# Reading the interface of a minibinder and a CheW-like domain

A phenylalanine sits beside a proline in a loop of our target, a bacterial CheW-like domain-containing protein, offering an aromatic ring for a partner to lean on. The strands nearby mix valines with charged and polar side chains. The partner here is a 78-residue minibinder.

Target sequence: MNTTNNEVTPKTPDTKPSTAKDENDNKYLLFSIGKEIFGVPLMGVREVTEPQKVKPIANTSKHFLGVINIRGEIIGVIDLRIRLSHPAEKTPFMAMIIFETAVGPMAALVDKVESVSIIEEKNIDRNPNISSDFPQKYLMGIGKLNDDLITLINLNDVLGVETLNSFRTTKMG

Starting binder: SARERIRELYRQFEEALASGDEARAKEALEELIKVAEESGNKEAAEFFRRRRDIINALGAKEFKRLFPGFGRRFFEEQ

Here is the predicted structure of the unmutated complex.
Amino acid sequence: MNTTNNEVTPKTPDTKPSTAKDENDNKYLLFSIGKEIFGVPLMGVREVTEPQKVKPIANTSKHFLGVINIRGEIIGVIDLRIRLSHPAEKTPFMAMIIFETAVGPMAALVDKVESVSIIEEKNIDRNPNISSDFPQKYLMGIGKLNDDLITLINLNDVLGVETLNSFRTTKMG
Amino acid sequence: SARERIRELYRQFEEALASGDEARAKEALEELIKVAEESGNKEAAEFFRRRRDIINALGAKEFKRLFPGFGRRFFEEQ
Repeated sequence: MNTTNNEVTPKTPDTKPSTAKDENDNKYLLFSIGKEIFGVPLMGVREVTEPQKVKPIANTSKHFLGVINIRGEIIGVIDLRIRLSHPAEKTPFMAMIIFETAVGPMAALVDKVESVSIIEEKNIDRNPNISSDFPQKYLMGIGKLNDDLITLINLNDVLGVETLNSFRTTKMG
Repeated sequence: SARERIRELYRQFEEALASGDEARAKEALEELIKVAEESGNKEAAEFFRRRRDIINALGAKEFKRLFPGFGRRFFEEQ
């Protein structure tokens, strides 16, 4: 019996925004982990919700908490606080950001969602000479907004890679 | 009590969002901010200011879609 193989092509979100004003995706969802403020392109965000109980999965990295079921979809959950070696304490402001990735939707657990803001290209340093907690290929730049520095990252690539590493199908081959 | 006022105002905010009444939702948020400040709860006040700022950036419809029920557990009714 053949098993379904999902390594042929990663799924691309088929998002057809009804608004023409979302061109350029210069809006960012800003969130914090510890004292650092991060930003992700808003166009890749499916929704932001309260944390849900996660079903753990054995033999995964510490920052891969497991899966949740949202409206029938099984969604992997990465705790970015643990991934970045920050305290993972419960607070009333914790949030899950459900993000579209190449392998489907994924959830990132963060300390707090700060805002949605426009960050103009002129305020983004695309080649910053500072280290980030994420690999350089996921760093989109350092944005400046009202004296705050925002680490702009591509979470859909990070979450997709983390999920593939956690659920590799090499055992089927 | 201040907690009871916040819970009732948050309910009004949710009803305004459900009906698409952005002006009413923003009014409820301004009252929430005032009550939180009067009770000395700076974290709650900042939380409600963030929601106002996000609604200003998105509009009430996109806010409701992207933030379904977000924050309810923080002010959930007992």

All structures and outcomes here are computed predictions, and real binding may differ.

At the start, the binder's third helix lies against target Phe93 and the strand running from Lys112 to Val116. The end of its fourth helix and the following loop track target Glu47 to Glu50, then reach target Pro92. Every edit is in the binder, and each mutant is compared with the parent, the best design so far.

## 1. Phe67Trp and Gly69Lys

Is the mutant with Phe67Trp and Gly69Lys an improvement over the parent?

Result: No, it is predicted to be a large step backward.

In the parent's loop, Phe67 rests on target Val48, while Gly69 only grazes target Glu50. The mutant cannot be placed on the target with confidence. A larger ring may crowd the valine, or the loop may need glycine's flexibility.

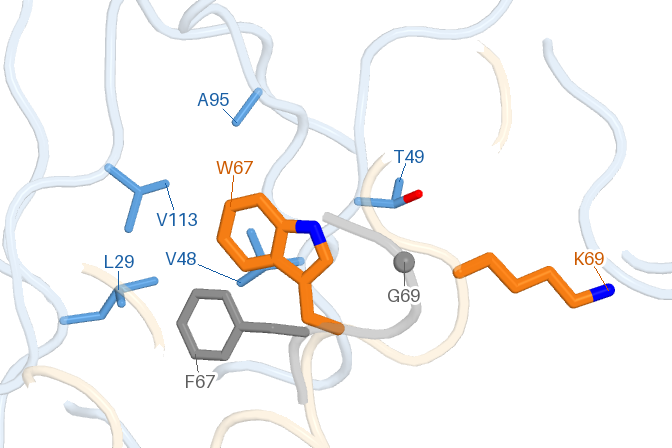
Phe67Trp and Gly69Lys near target Val48 and Thr49, with old side chains gray, new ones orange and target residues blue. Dashes in these pictures mark polar contacts in a single prediction; the text goes by what most predictions agree on, which may be fewer bonds.

## 2. Glu43Asp, Leu66Phe and Phe70Met

True or false: Glu43Asp, Leu66Phe and Phe70Met together weaken predicted binding.

Result: False, the modelled binder becomes stronger.

Binder Phe66 keeps leucine's backbone hydrogen bond with target Val48 and adds packing against target Leu42 and Val45, hydrophobic partners that suit a ring. Binder Asp43 touches target Pro92 as well as Phe93, and binder Arg73 gains a hydrogen bond to the target's Met94 backbone. Binder Met70, however, gives up most of the old ring's packing. No single edit can take the credit, and all three carry forward.

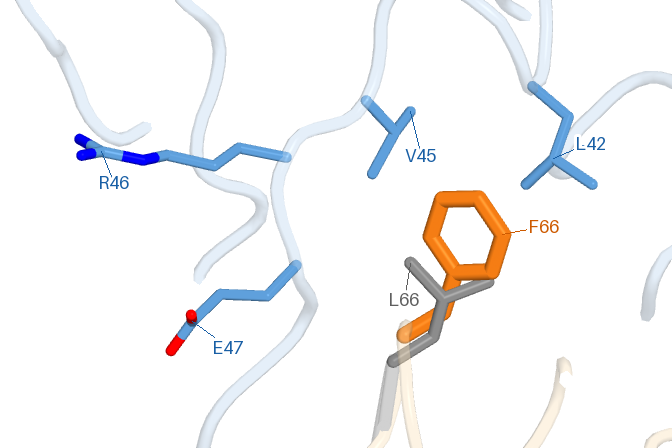
Leu66Phe beside target Leu42 and Val45.

## 3. Glu46Val, Leu58Met and Arg73Tyr

Suppose we introduce Glu46Val, Leu58Met and Arg73Tyr. What happens to binding?

Result: Predicted binding decreases sharply.

In the parent, Glu46 forms a salt bridge with target Lys112, and Leu58 leans on target Val116. Binder Arg73 pairs with target Glu50 and hydrogen-bonds to the backbone of target Pro92 and Met94. Valine and tyrosine cannot supply those charges, which may explain why no reliable pose emerges.

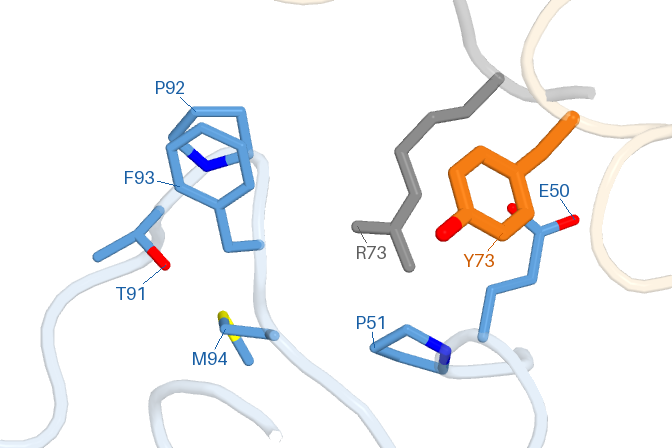
Arg73Tyr with target Glu50, Pro92 and Met94.

## 4. Phe74Trp

Is the Phe74Trp mutant a stronger binder than the parent?

Result: Yes, it is predicted to be stronger.

This loop residue lies against target Pro92 before and after the edit. Aromatic faces pack well on proline, so the broader tryptophan may cover it better, although it finds no new partner. Trp74 joins the parent.

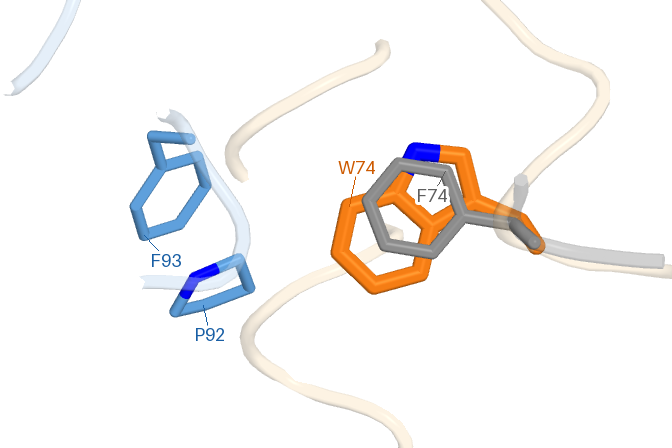
Phe74Trp beside target Pro92 and Phe93.

## 5. Arg51Lys

True or false: Arg51Lys costs the binder some of its predicted binding.

Result: True, much of it is lost in the model.

On the binder's third helix, Arg51 only brushes target Val113, and lysine makes no lasting contact. Farther away, binder Arg73 loses its hydrogen bonds to the target backbone, and binder Trp74 leaves target Pro92. The charge is unchanged, so arginine's shape may help position the loop indirectly.

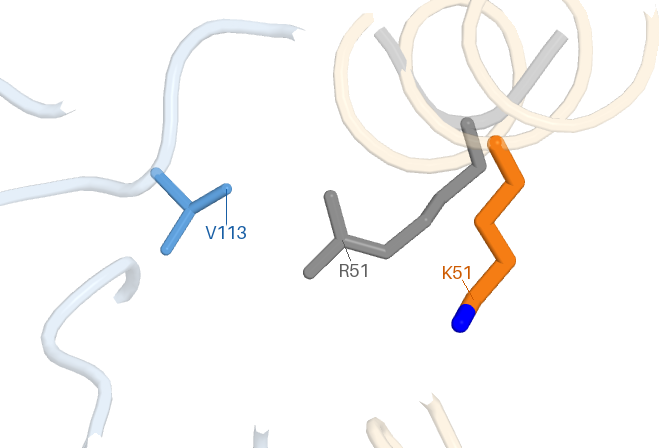
Arg51Lys near target Val113.

## 6. Asp43Ser and Arg73His

Do Asp43Ser and Arg73His improve on the parent?

Result: No, the prediction is a long step backward.

Binder Ser43 scarcely reaches target Phe93. His73, shorter than arginine and mostly neutral, loses the salt bridge to target Glu50 and the bonds to the target backbone. Other contacts go too, including the salt bridge from binder Arg50 to target Glu114, suggesting a general loosening that either edit could cause.

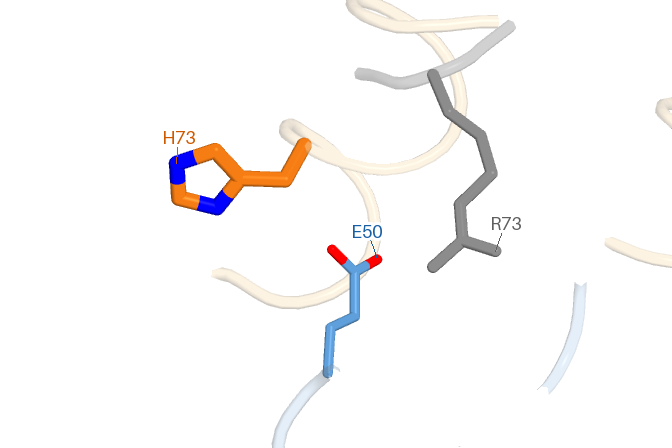
Arg73His near target Glu50, with the old binder laid onto the new pose.

## 7. Pro68Ile

True or false: Pro68Ile makes for a weaker predicted binder.

Result: True, it is computed to be far weaker.

Binder Pro68 sits against target Glu47, whereas isoleucine finds no steady partner. The loop's backbone gains hydrogen bonds to target Thr49 and Glu50, but binder Arg73 loses its salt bridge and binder Phe47 leaves target Phe93. A bulky, purely hydrophobic side chain seems ill suited to this polar spot.

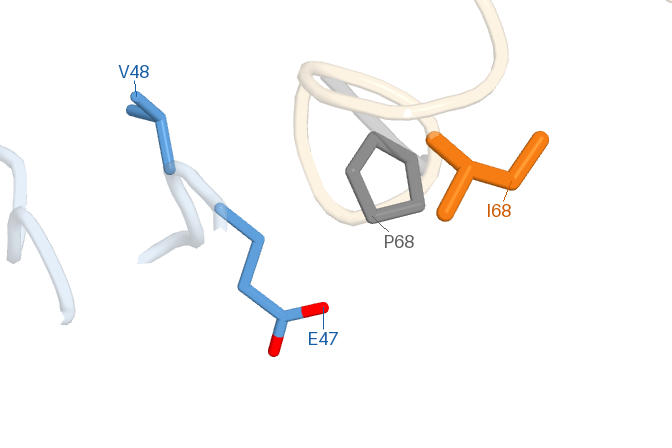
Pro68Ile beside target Glu47 and Val48.

## 8. Asp53Gly and Pro68Thr

What happens to binding if we introduce Asp53Gly and Pro68Thr?

Result: Predicted binding increases.

Binder Thr68 keeps the packing against target Glu47, hydrogen-bonds to target Glu47 and Thr49, and pairs backbone to backbone with target Val48. Threonine is branched like isoleucine but carries a hydroxyl, and it has the backbone NH that proline lacks. Position 53, on the binder's third helix, makes no lasting contact either way. Thr68 is thus the likelier cause, though it is not tested alone. Both edits carry forward.

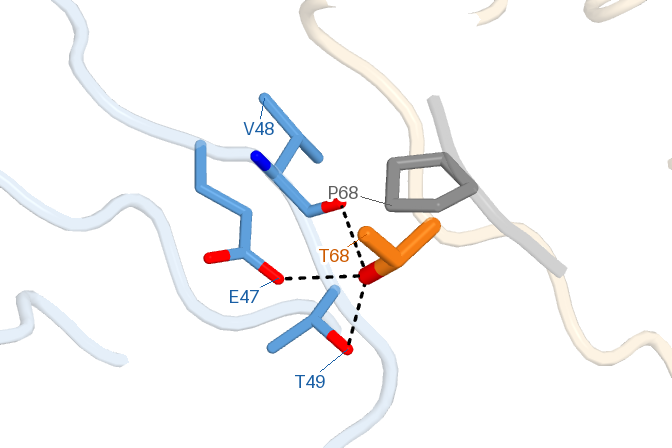
Pro68Thr with target Glu47, Val48 and Thr49.

## 9. Lys26Gln, Arg51Gln and Arg72Lys

Is the mutant with Lys26Gln, Arg51Gln and Arg72Lys stronger than the parent?

Result: No, it is expected to bind much more weakly.

Binder positions 26 and 51 have no steady hold on the target before or after. Lys72 gains a backbone hydrogen bond to target Glu50, but the pose shifts. Binder Thr68 loses its packing on target Glu47 and its bond to target Thr49, and binder Trp74 slips off target Pro92. This mutant cannot tell us which edit is responsible.

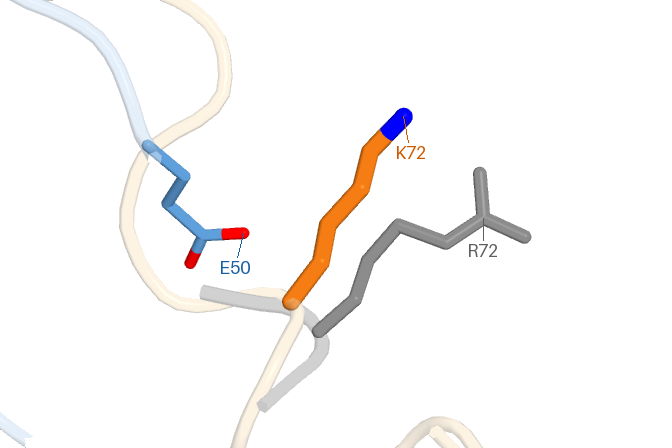
Arg72Lys beside target Glu50.

## 10. Phe67Met, Thr68Tyr and Arg73Ile

True or false: Phe67Met, Thr68Tyr and Arg73Ile cost some predicted binding.

Result: True, the computed loss is large.

The edits replace the ring lying on target Val48 and Val116, the small polar side chain beside target Glu47 and Thr49, and the charge facing target Glu50. Any of these losses could matter, and the mutant has no dependable pose to inspect.

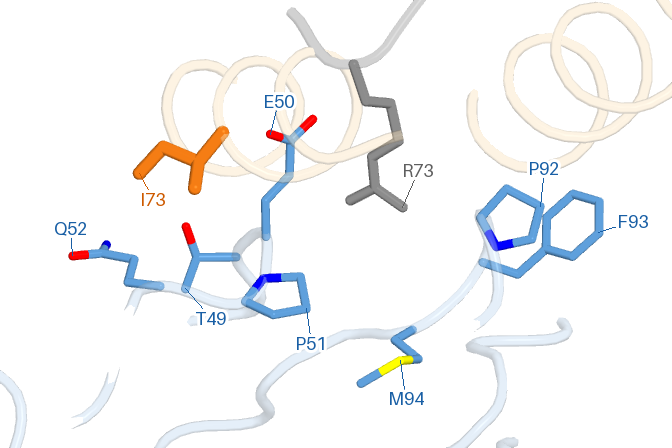
Arg73Ile near target Glu50, Pro92 and Met94, with the mutant laid onto the parent's pose.

## 11. Arg11Glu and Glu30Asp

Is the mutant with Arg11Glu and Glu30Asp an improvement?

Result: No, it is a major predicted setback.

These residues, on the binder's first and second helices, have no steady target contact in the parent, yet the mutant's placement becomes uncertain. The contacts do not explain this. Perhaps the charge reversal, or aspartate's poorer fit in helices, unsettles the fold.

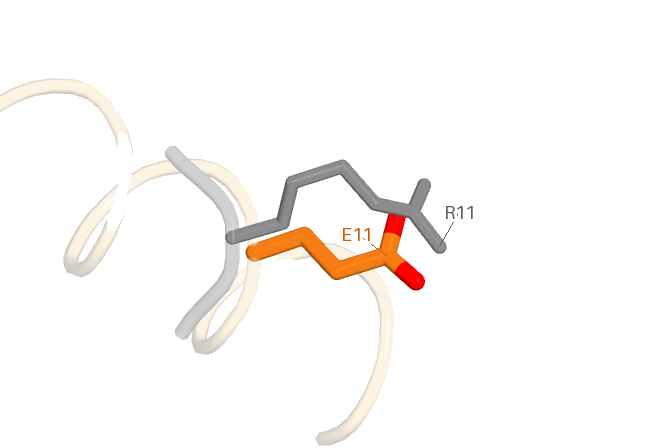
Arg11Glu, with the mutant laid onto the parent's pose and no target residue close enough to draw.

## 12. Glu46Phe and Phe66Val

True or false: Glu46Phe and Phe66Val weaken predicted binding.

Result: True, modelled binding becomes far weaker.

The parent's Glu46 lies against target Phe93, and its Phe66 covers target Leu42 and Val45. Valine may be too short for that patch, or a new ring may crowd target Phe93. Without a trustworthy pose, both remain guesses.

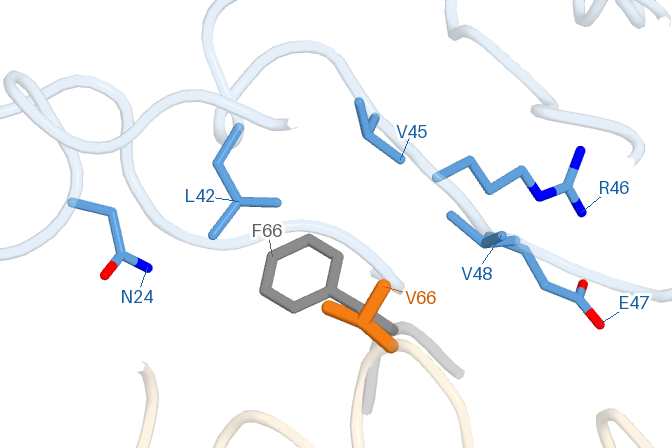
Phe66Val with target Leu42, Val45 and Val48.

## 13. Arg72Lys

Suppose Arg72Lys comes alone. What happens to binding?

Result: Predicted binding drops steeply.

Either side chain only skims target Glu50, but the neighbouring binder Arg73 loses its salt bridge to that glutamate. Binder Arg72 may therefore help orient its neighbour.

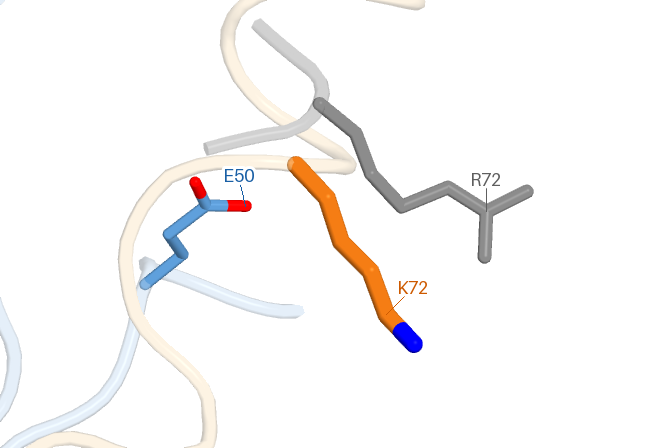
Arg72Lys near target Glu50.

## 14. Arg50Asp, Phe66Trp and Trp74Leu

Do Arg50Asp, Phe66Trp and Trp74Leu give a stronger binder?

Result: No, it is predicted to be much weaker.

Binder Arg50 forms a salt bridge with target Glu114, despite the like charge of target Lys112 nearby. Aspartate would probably repel that glutamate. Tryptophan may overfill the space by target Leu42 and Val45, and leucine offers target Pro92 no aromatic face. No convincing pose appears, and the three effects cannot be separated.

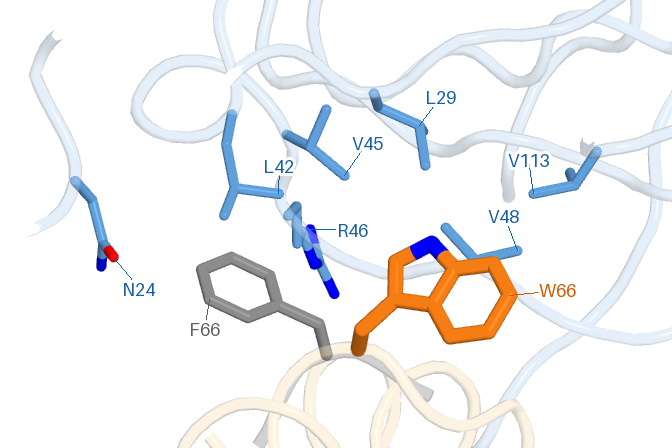
Phe66Trp near target Leu42 and Val45, with the mutant laid onto the parent's pose.

## 15. Phe47Ser

True or false: Phe47Ser costs the binder some predicted binding.

Result: False, modelled binding stays about the same.

Serine still touches target Phe93 from the third helix, and binder Met70 now settles against target Glu50. The ring appears dispensable here, or the new contact compensates. The parent keeps Phe47.

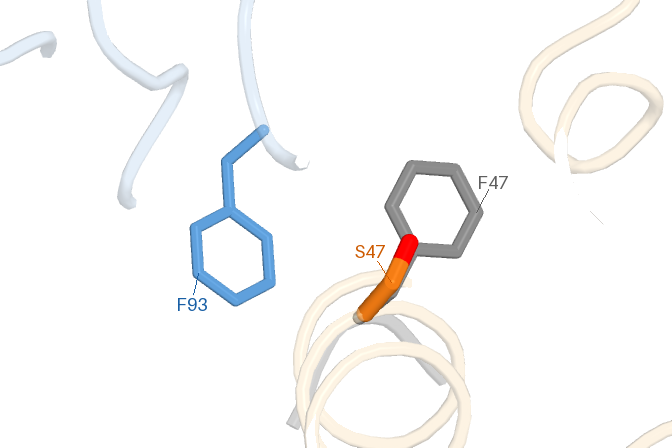
Phe47Ser beside target Phe93.

## What this target wants

The best design is mutant 8, predicted to bind far better than the start. It carries Glu43Asp, Asp53Gly, Leu66Phe, Pro68Thr, Phe70Met and Phe74Trp, and its interface is modelled with confidence.

Final binder: SARERIRELYRQFEEALASGDEARAKEALEELIKVAEESGNKDAAEFFRRRRGIINALGAKEFKRFFTGMGRRWFEEQ

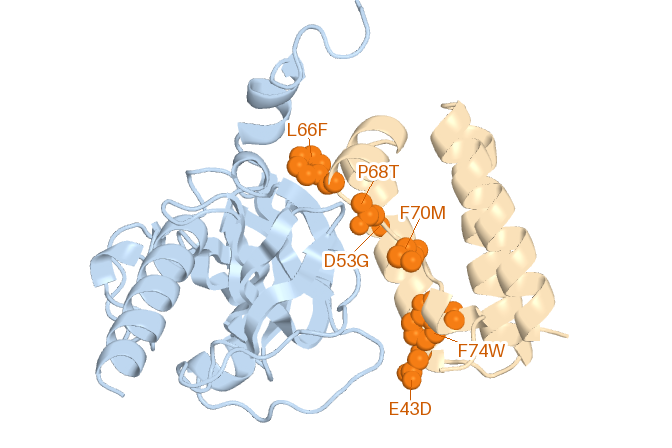
The final complex, with the target pale blue, the binder pale orange and side chains that differ from the start as orange spheres.

The predictions favor a binder that pairs its backbone with target Val48 through positions 66 and 68. Around that pairing, they favor Phe66 on target Leu42 and Val45, Phe67 on target Val48 and Val116, and a small hydroxyl-bearing Thr68 beside target Glu47 and Thr49. Farther along the binder's loop, the long, positive Arg73 links target Glu50 to the backbone of target Pro92 and Met94. Trp74 lays a broad ring on target Pro92 and is the only gain traced to a single edit.

On the binder's third helix, the favored design has Arg50 facing target Glu114, with hydrophobic Ile54 and Leu58 on target Val116. Binder Asp43, Glu46 and Phe47 surround target Phe93, although serine serves about as well at 47.

The predictions disfavor isoleucine at binder position 68, lysine in place of Arg51 or Arg72, and every combination that replaces Arg73. They also argue for care away from the interface, since even edits to residues with little or no target contact can sharply reduce predicted binding.